Interviewer: How does a nanobody grip a site where small, greasy side chains on helices lie beside charged residues and exposed backbone? That is the problem posed by this XRE family transcriptional regulator from Bacilli.

The target sequence is: MLRITLAAARVNVGMKQEEAAEALSAILGEKVTRQKVAYYEQHPDDTPIKFANAFSKIYNISRDNIFFNCESTLSYTIKNRREVS

The starting nanobody is: QVQLVESGGGSVQAGGSLRLSCAASGQISYAYVFGWFRQAPGKEREGVAALAQILGSTYYADSVKGRFTVSLDNAKNTVYLQMNSLKPEDTALYYCAAKHFSRDGFLEPEKYKYWGQGTQVTVSA

The two are predicted to dock like this:
């Protein structure tokens, strides 16, 4: 399955990190800082499901086509498990 | 890359109605704000209406409130501007535009990144 990084997905829709943070804040109804966007781009395996879904929506790309870890997307389906697949 | 193509312009008598369409294609984000702008000869481009789907909100210039309605058909990726009770002062070249979401600048043309070619609306007395 072809996947791209969170940063690449953001760049593909022409967004700066600050713009992504504003859009995420609106969609999630909570404050999201530019620093939090940067954090998930550097630590994609720490990305909560609600953020992964919001990123997918604002970047117009399936969650399955974004790298959120260095393994398969299986770890998203098993929330709270420590697993390398 | 996003492309915007307007249609539906034309000539109408004062008091009439027109509906403009803006077909959007390419990489379209849920975080886009769509705006309608207009420019009359010898005047600066001005904001008419905007739609921020991420907020479920619409915005209008005071001069068109109650007469114009902006809407979005997500299935067709098409933004509409319904213009009722048209006045000669509404005569202008109308543009569709898009920007990434922010909490301000909805009617400020300098905040918009993607632009259509425009469609002419002429309202005769």
């Amino acid at each position: 399955m072809l996947r791209i990084t969170l940063a690449a997905a953001r760049v593909n829709v022409g967004m700066k990190q600050e713009e992504a943070a504003e859009a995420l804040s609106a969609i999630l109804g909570e404050k999201v800082t530019r620093q939090k966007v940067a954090y998930y781009e550097q630590h994609p395996d720490d990305t909560p499901i609600k953020f992964a879904n919001a990123f997918s929506k604002i970047y117009n790309i399936s969650r399955d086509n974004i790298f959120f870890n260095c393994e398969s997307t299986l770890s998203y389906t098993i929330k709270n498990r420590r697993e390398v697949s | 890359q996003v492309q915007l193509v307007e249609s539906g312009g034309g000539s109408v008598q004062a008091g009439g109605s027109l509906r403009l369409s803006c077909a959007a294609s390419g990489q379209i984000s849920y975080a886009y704000v769509f705006g309608w702008f207009r420019q009359a000869p010898g005047k600066e481009r001005e904001g008419v209406a905007a739609l921020a789907q991420i907020l479920g909100s619409t915005y209008y210039a005071d001069s068109v409130k109650g007469r114009f309605t902006v809407s979005l058909d997500n299935a067709k990726n098409t933004v509409y501007l319904q213009m009722n009770s048209l006045k000669p002062e509404d005569t202008a070249l109308y543009y569709c535009a898009a920007k990434h979401f922010s909490r301000d600048g909805f009617l400020e043309p300098e905040k918009y990144k993607y632009w259509g070619q425009g469609t002419q609306v002429t309202v005769s007395a």

Designer: It has to cover the greasy parts without leaving polar groups unpartnered. Every structure here, and every gain, loss or tie, is calculated rather than measured. Numbering runs sequentially along each chain, with no antibody scheme. Mutations are always in the nanobody, and the starting design is our first baseline.

Interviewer: Take F101L/S102R/K113S, in CDR3. F101 rests on target E22 and A26, while S102 grazes E22 and K113 grazes G14.

Designer: The variant is predicted to bind far more weakly, with no reliable placement on the target. Losing the ring's broad surface may matter, but three simultaneous mutations obscure the cause.

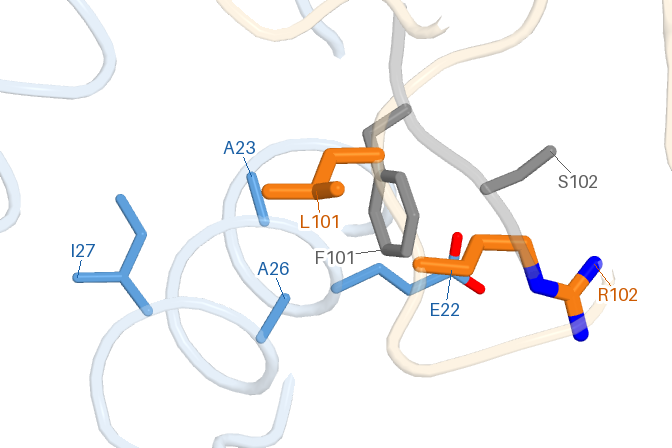
F101L and S102R near target E22, A23, A26 and I27, with old side chains gray, new ones orange and target residues blue. Dashes in these pictures mark polar contacts in a single prediction; the text follows the consensus of the predictions, so the two can differ.

Interviewer: What about I28Q/Y30Q/A31M, in CDR1? The I28 backbone hydrogen-bonds to target N60, Y30 lies against I27 and K57, and A31 against I58.

Designer: The modelled interface deteriorates sharply, and its geometry becomes uncertain. Glutamine may cover target I27 poorly, or methionine may crowd the space alanine fits.

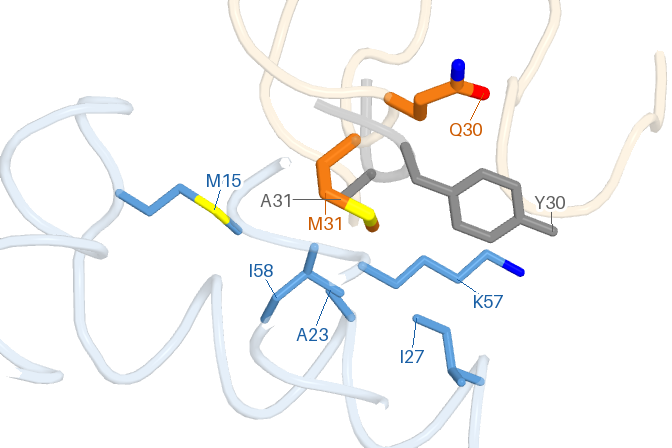
A31M and Y30Q beside target M15, A23, I27, K57 and I58.

Interviewer: Y30F/A31L/F101S alters the residues meeting target I27 and K57, I58, and E22 and A26, respectively.

Designer: It scores far below the baseline, without a dependable pose. Y30F only removes a hydroxyl, so I suspect the larger residue at 31 or the missing ring at 101.

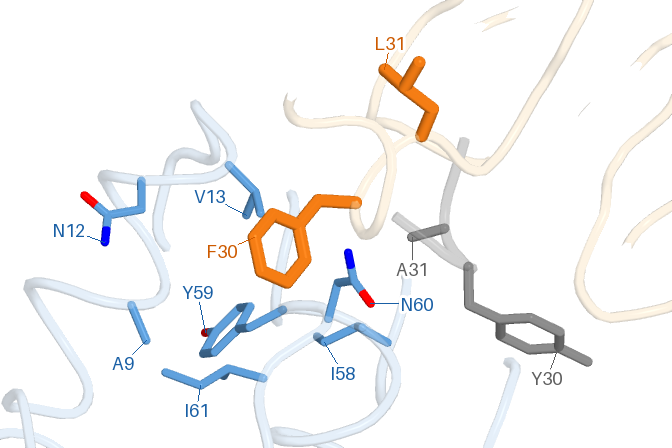
Y30F and A31L overlaid on the baseline pose, with target residues including V13, I58 and N60.

Interviewer: And I54L/F101N/R103Y? I54, in CDR2, covers target A23, A26 and I27. F101 also meets A26, and R103 brushes E22, S25 and A26.

Designer: Predicted affinity is much lower, and no convincing complex emerges. Two neighbors on one hydrophobic patch change together, one in shape and one in polarity, which plausibly spoils the fit.

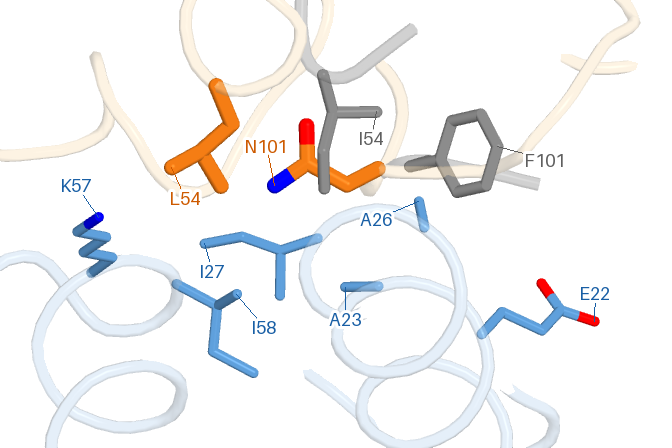
I54L and F101N near target E22, A23, A26 and I27.

Interviewer: Consider S29G/Y30R/H100Q. S29 hydrogen-bonds to the backbone of target I58, Y30 contacts I27 and K57, and H100 sits on M15 and E19.

Designer: This is predicted to be damaging. Q100 keeps those contacts and bonds to the target backbone at V13 and G14, while R30 makes a backbone bond with I58. But the bonds from binder positions 28 and 29 disappear, along with the ring's packing at 30. The new bonds apparently don't compensate.

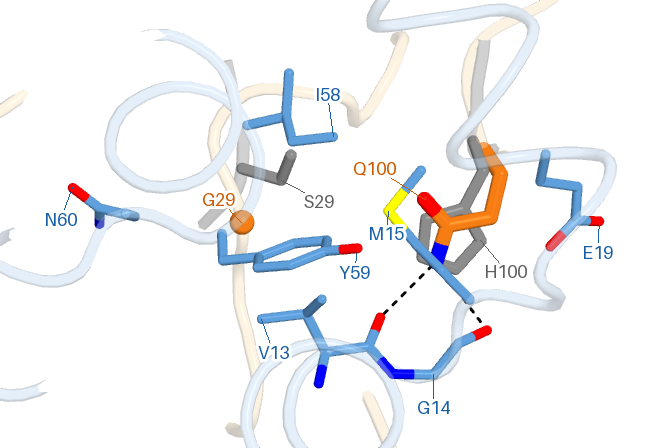
H100Q and S29G with target V13, G14, M15, E19, I58 and N60.

Interviewer: What does Y32L do? This CDR1 tyrosine only skims target V13.

Designer: The variant is predicted to bind much more tightly, and becomes the baseline. L32 itself makes no lasting target contact. However, binder Y30 gains a backbone bond with target I58, and A31 now reaches M15. Perhaps the smaller side chain lets the loop settle closer.

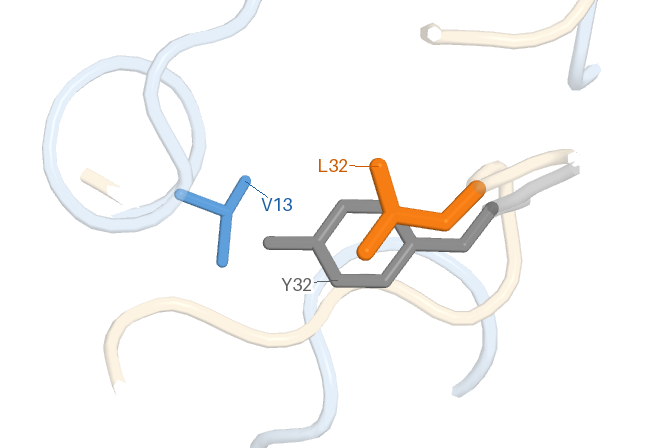
Y32L beside target V13.

Interviewer: On that background, how does F101L/R103G/K113T fare? F101 lies on target E22 and A26, R103 brushes that helix, and K113 grazes G14.

Designer: It falls far below the baseline, with no trustworthy pose. Every replacement of F101 so far accompanies a large loss, suggesting the ring matters, though none isolates it.

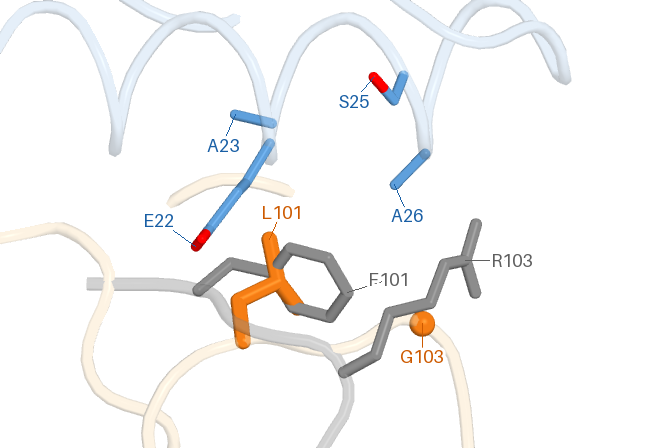
F101L and R103G near target E22, A23, S25 and A26.

Interviewer: And R103S alone, given the arginine's light contact with target E22, S25 and A26?

Designer: Predicted affinity is lower. Serine only grazes E22, and although binder F101 adds contact with target A23, Y30 loses its backbone bond to I58. Arginine may offer a loose attraction to the acidic E22, or support the loop's shape.

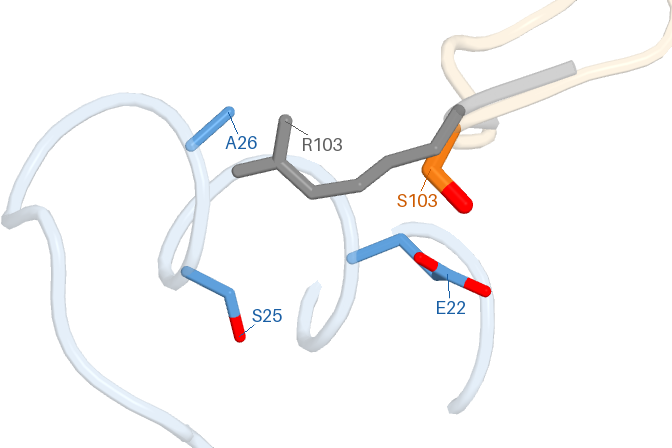
R103S with target E22, S25 and A26.

Interviewer: Next is I28A/S29A/R103Q. I28 now only brushes target N60, S29 touches V13 and bonds to the I58 backbone, and R103 skims the helix around S25.

Designer: The modelled interface deteriorates badly, leaving the placement unresolved. Alanine cannot make serine's side-chain bond, and the charge at 103 goes too, but their separate costs are unknown.

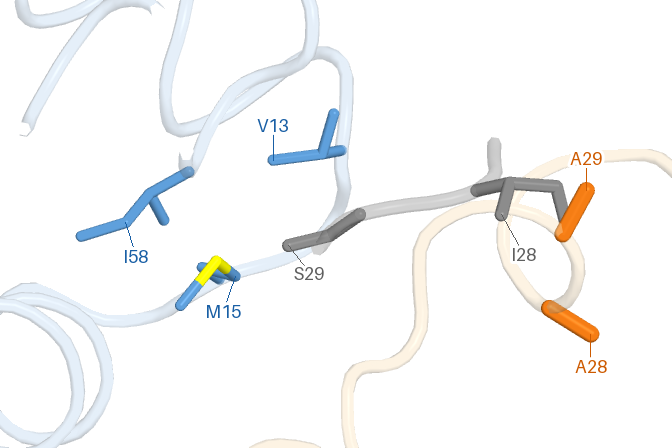
S29A and I28A overlaid on the baseline pose, near target V13, M15 and I58.

Interviewer: What about Y30W/I54Y/R103Y? Y30 contacts target I27, K57 and I58, I54 covers A23, A26 and I27, and R103 lightly touches A26.

Designer: Much weaker binding is predicted, with no settled pose. Larger rings at both 30 and 54 may compete for room around target I27.

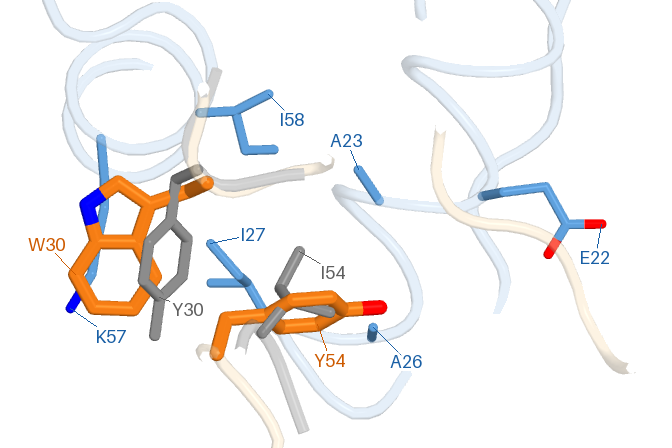
Y30W and I54Y overlaid on the baseline pose, around target A23, A26, I27, K57 and I58.

Interviewer: S29P replaces the serine that touches target V13 and bonds to the I58 backbone. What follows?

Designer: It is predicted to be tolerated, scoring about level, so the baseline stays. Proline gives up that bond but nestles against target V13, M15 and Y59, while binder A31 forms a backbone bond with I58. Packing and a substitute bond seem to offset the loss.

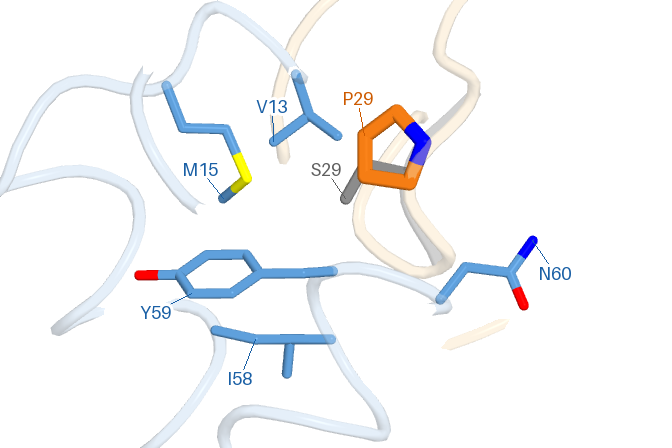
S29P among target V13, M15, I58, Y59 and N60.

Interviewer: And D104S/E110S/K113S, in CDR3? The two acids have no persistent target contact, and K113 just grazes G14.

Designer: That scores below the baseline. None of the serines holds a contact, so the interface offers little explanation. The charged residues might help organize the loop.

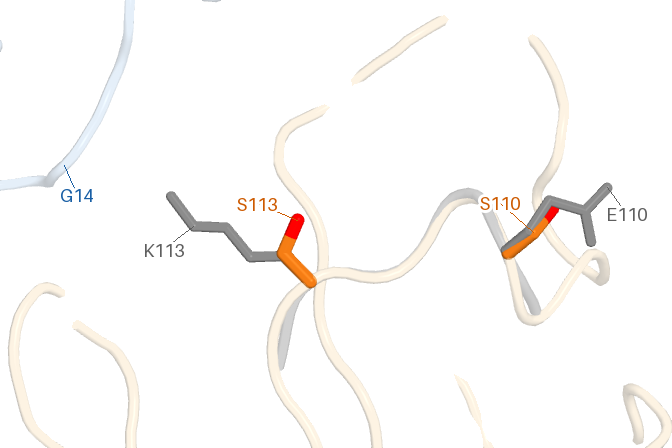
K113S and E110S, with target G14.

Interviewer: I54V removes one carbon from the side chain covering target A23, A26 and I27.

Designer: The variant is predicted to bind more weakly. Valine keeps A26 and I27 but no longer reaches A23. Target alanines protrude so little that the binder probably has to supply the length.

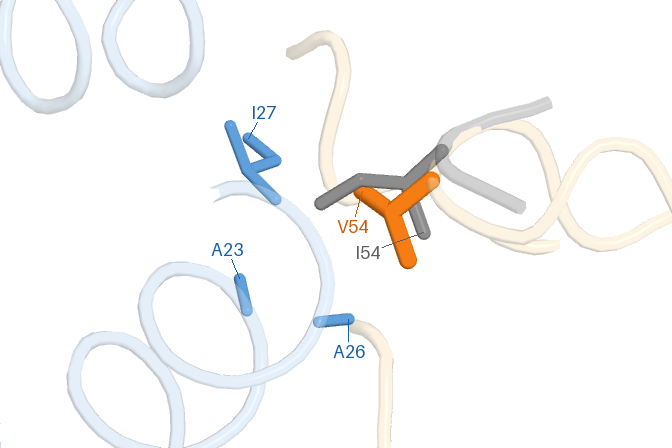
I54V against target A23, A26 and I27.

Interviewer: How about Y30H/A31P/I54M? Y30 meets target I27, K57 and I58, A31 touches M15, and I54 spans A23 to I27.

Designer: It is predicted to be severely damaging, and the pose is unreliable. Proline could distort CDR1, while histidine and methionine could each fit target I27 less well.

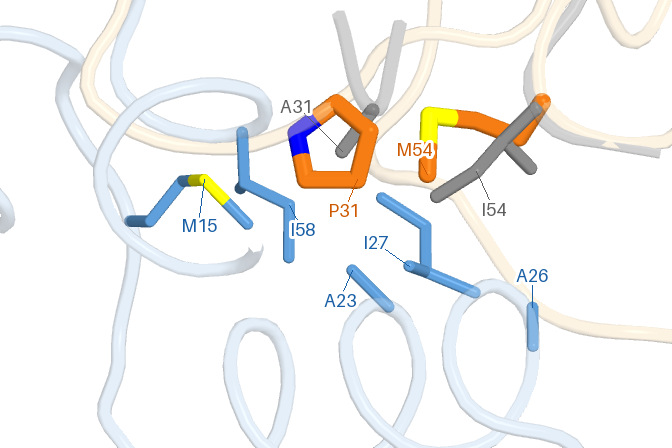
I54M and A31P overlaid on the baseline pose, near target M15, A23, A26, I27 and I58.

Interviewer: What does S29D do where serine contacts target V13 and the I58 backbone?

Designer: Predicted affinity is far lower, with no credible pose. Since proline is tolerated, losing the hydroxyl is unlikely to explain it all. More likely, a negative charge sits badly among hydrophobic side chains and backbone oxygens.

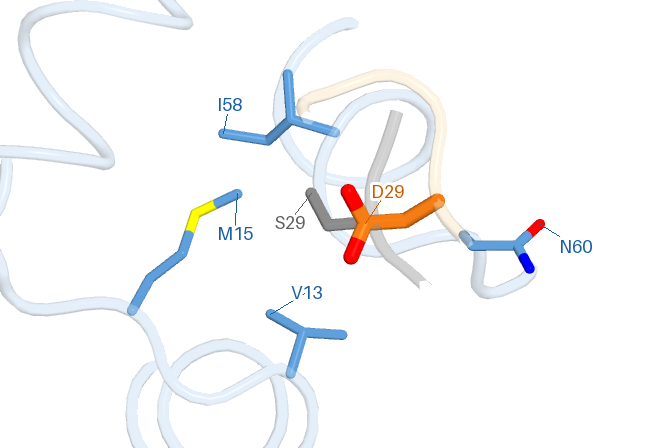
S29D near target V13, M15, I58 and N60.

Interviewer: Consider S29T/F106Y/K113R. S29 has those same V13 and I58 contacts, F106 has no steady target partner, and K113 grazes G14.

Designer: The modelled interface improves, and this becomes the baseline. T29 keeps serine's contacts and adds packing on target N60. R113 bonds to the G14 backbone and forms a salt bridge with E19, despite the nearby positive K16. Y106 stays out of contact. Binder H100 shifts its bond from target V13 to G14, and Y30 loses its backbone bond. Threonine and arginine both look useful, but the credit cannot be divided.

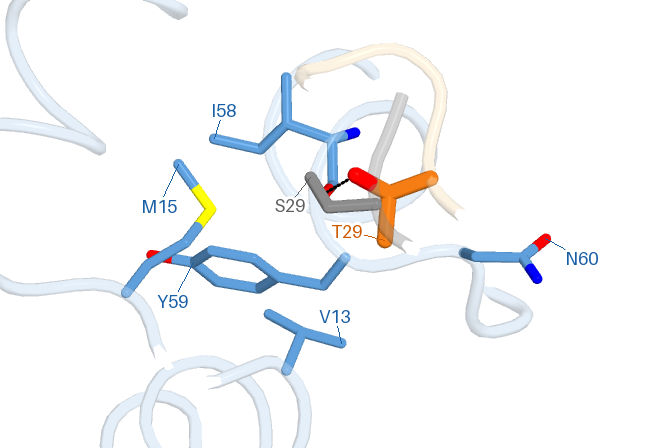
S29T with target V13, M15, I58, Y59 and N60.

Interviewer: And R113Y, replacing the arginine that engages target G14 and E19 beside K16?

Designer: It scores far below the baseline. Tyrosine hydrogen-bonds to E19, but the salt bridge and the G14 bond are gone. Arginine's ability to serve both partners apparently outweighs any repulsion from K16.

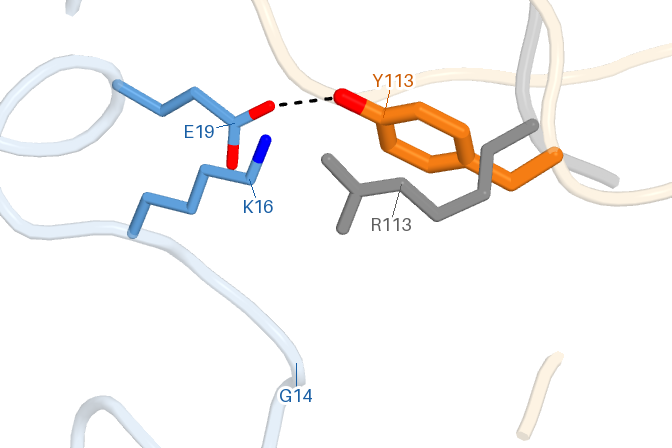
R113Y near target G14, K16 and E19.

Interviewer: Which design comes out best overall?

Designer: The one carrying S29T/Y32L/F106Y/K113R. It is predicted to bind much more tightly than the start, with a confidently modelled interface.

Its sequence is: QVQLVESGGGSVQAGGSLRLSCAASGQITYALVFGWFRQAPGKEREGVAALAQILGSTYYADSVKGRFTVSLDNAKNTVYLQMNSLKPEDTALYYCAAKHFSRDGYLEPEKYRYWGQGTQVTVSA

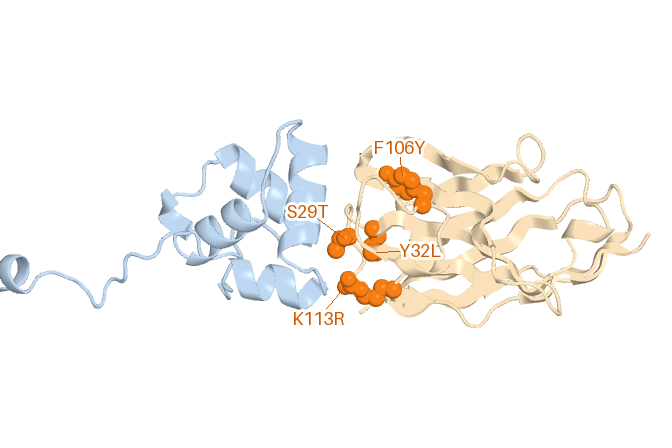
The final complex, with the target pale blue, the nanobody pale orange and side chains that differ from the start as orange spheres.

Interviewer: So what does this target want from a binder?

Designer: The predictions favor hydrophobic cover over target A23, A26, I27 and I58, flanked by hydrogen bonds to exposed backbone. On the binder, that means isoleucine's reach at 54 and probably rings at 30 and 101 with a small residue at 31, although those three are only changed in combinations. Position 29 suits a compact, uncharged side chain, and 32 does better with leucine than tyrosine. H100 and R113 engage target G14 and E19, with arginine supplying a salt bridge.

The predictions argue against aspartate at 29, a shorter side chain at 54, tyrosine at 113 and stripping charges from CDR3. Even residues that hardly touch the target, such as binder R103, deserve care.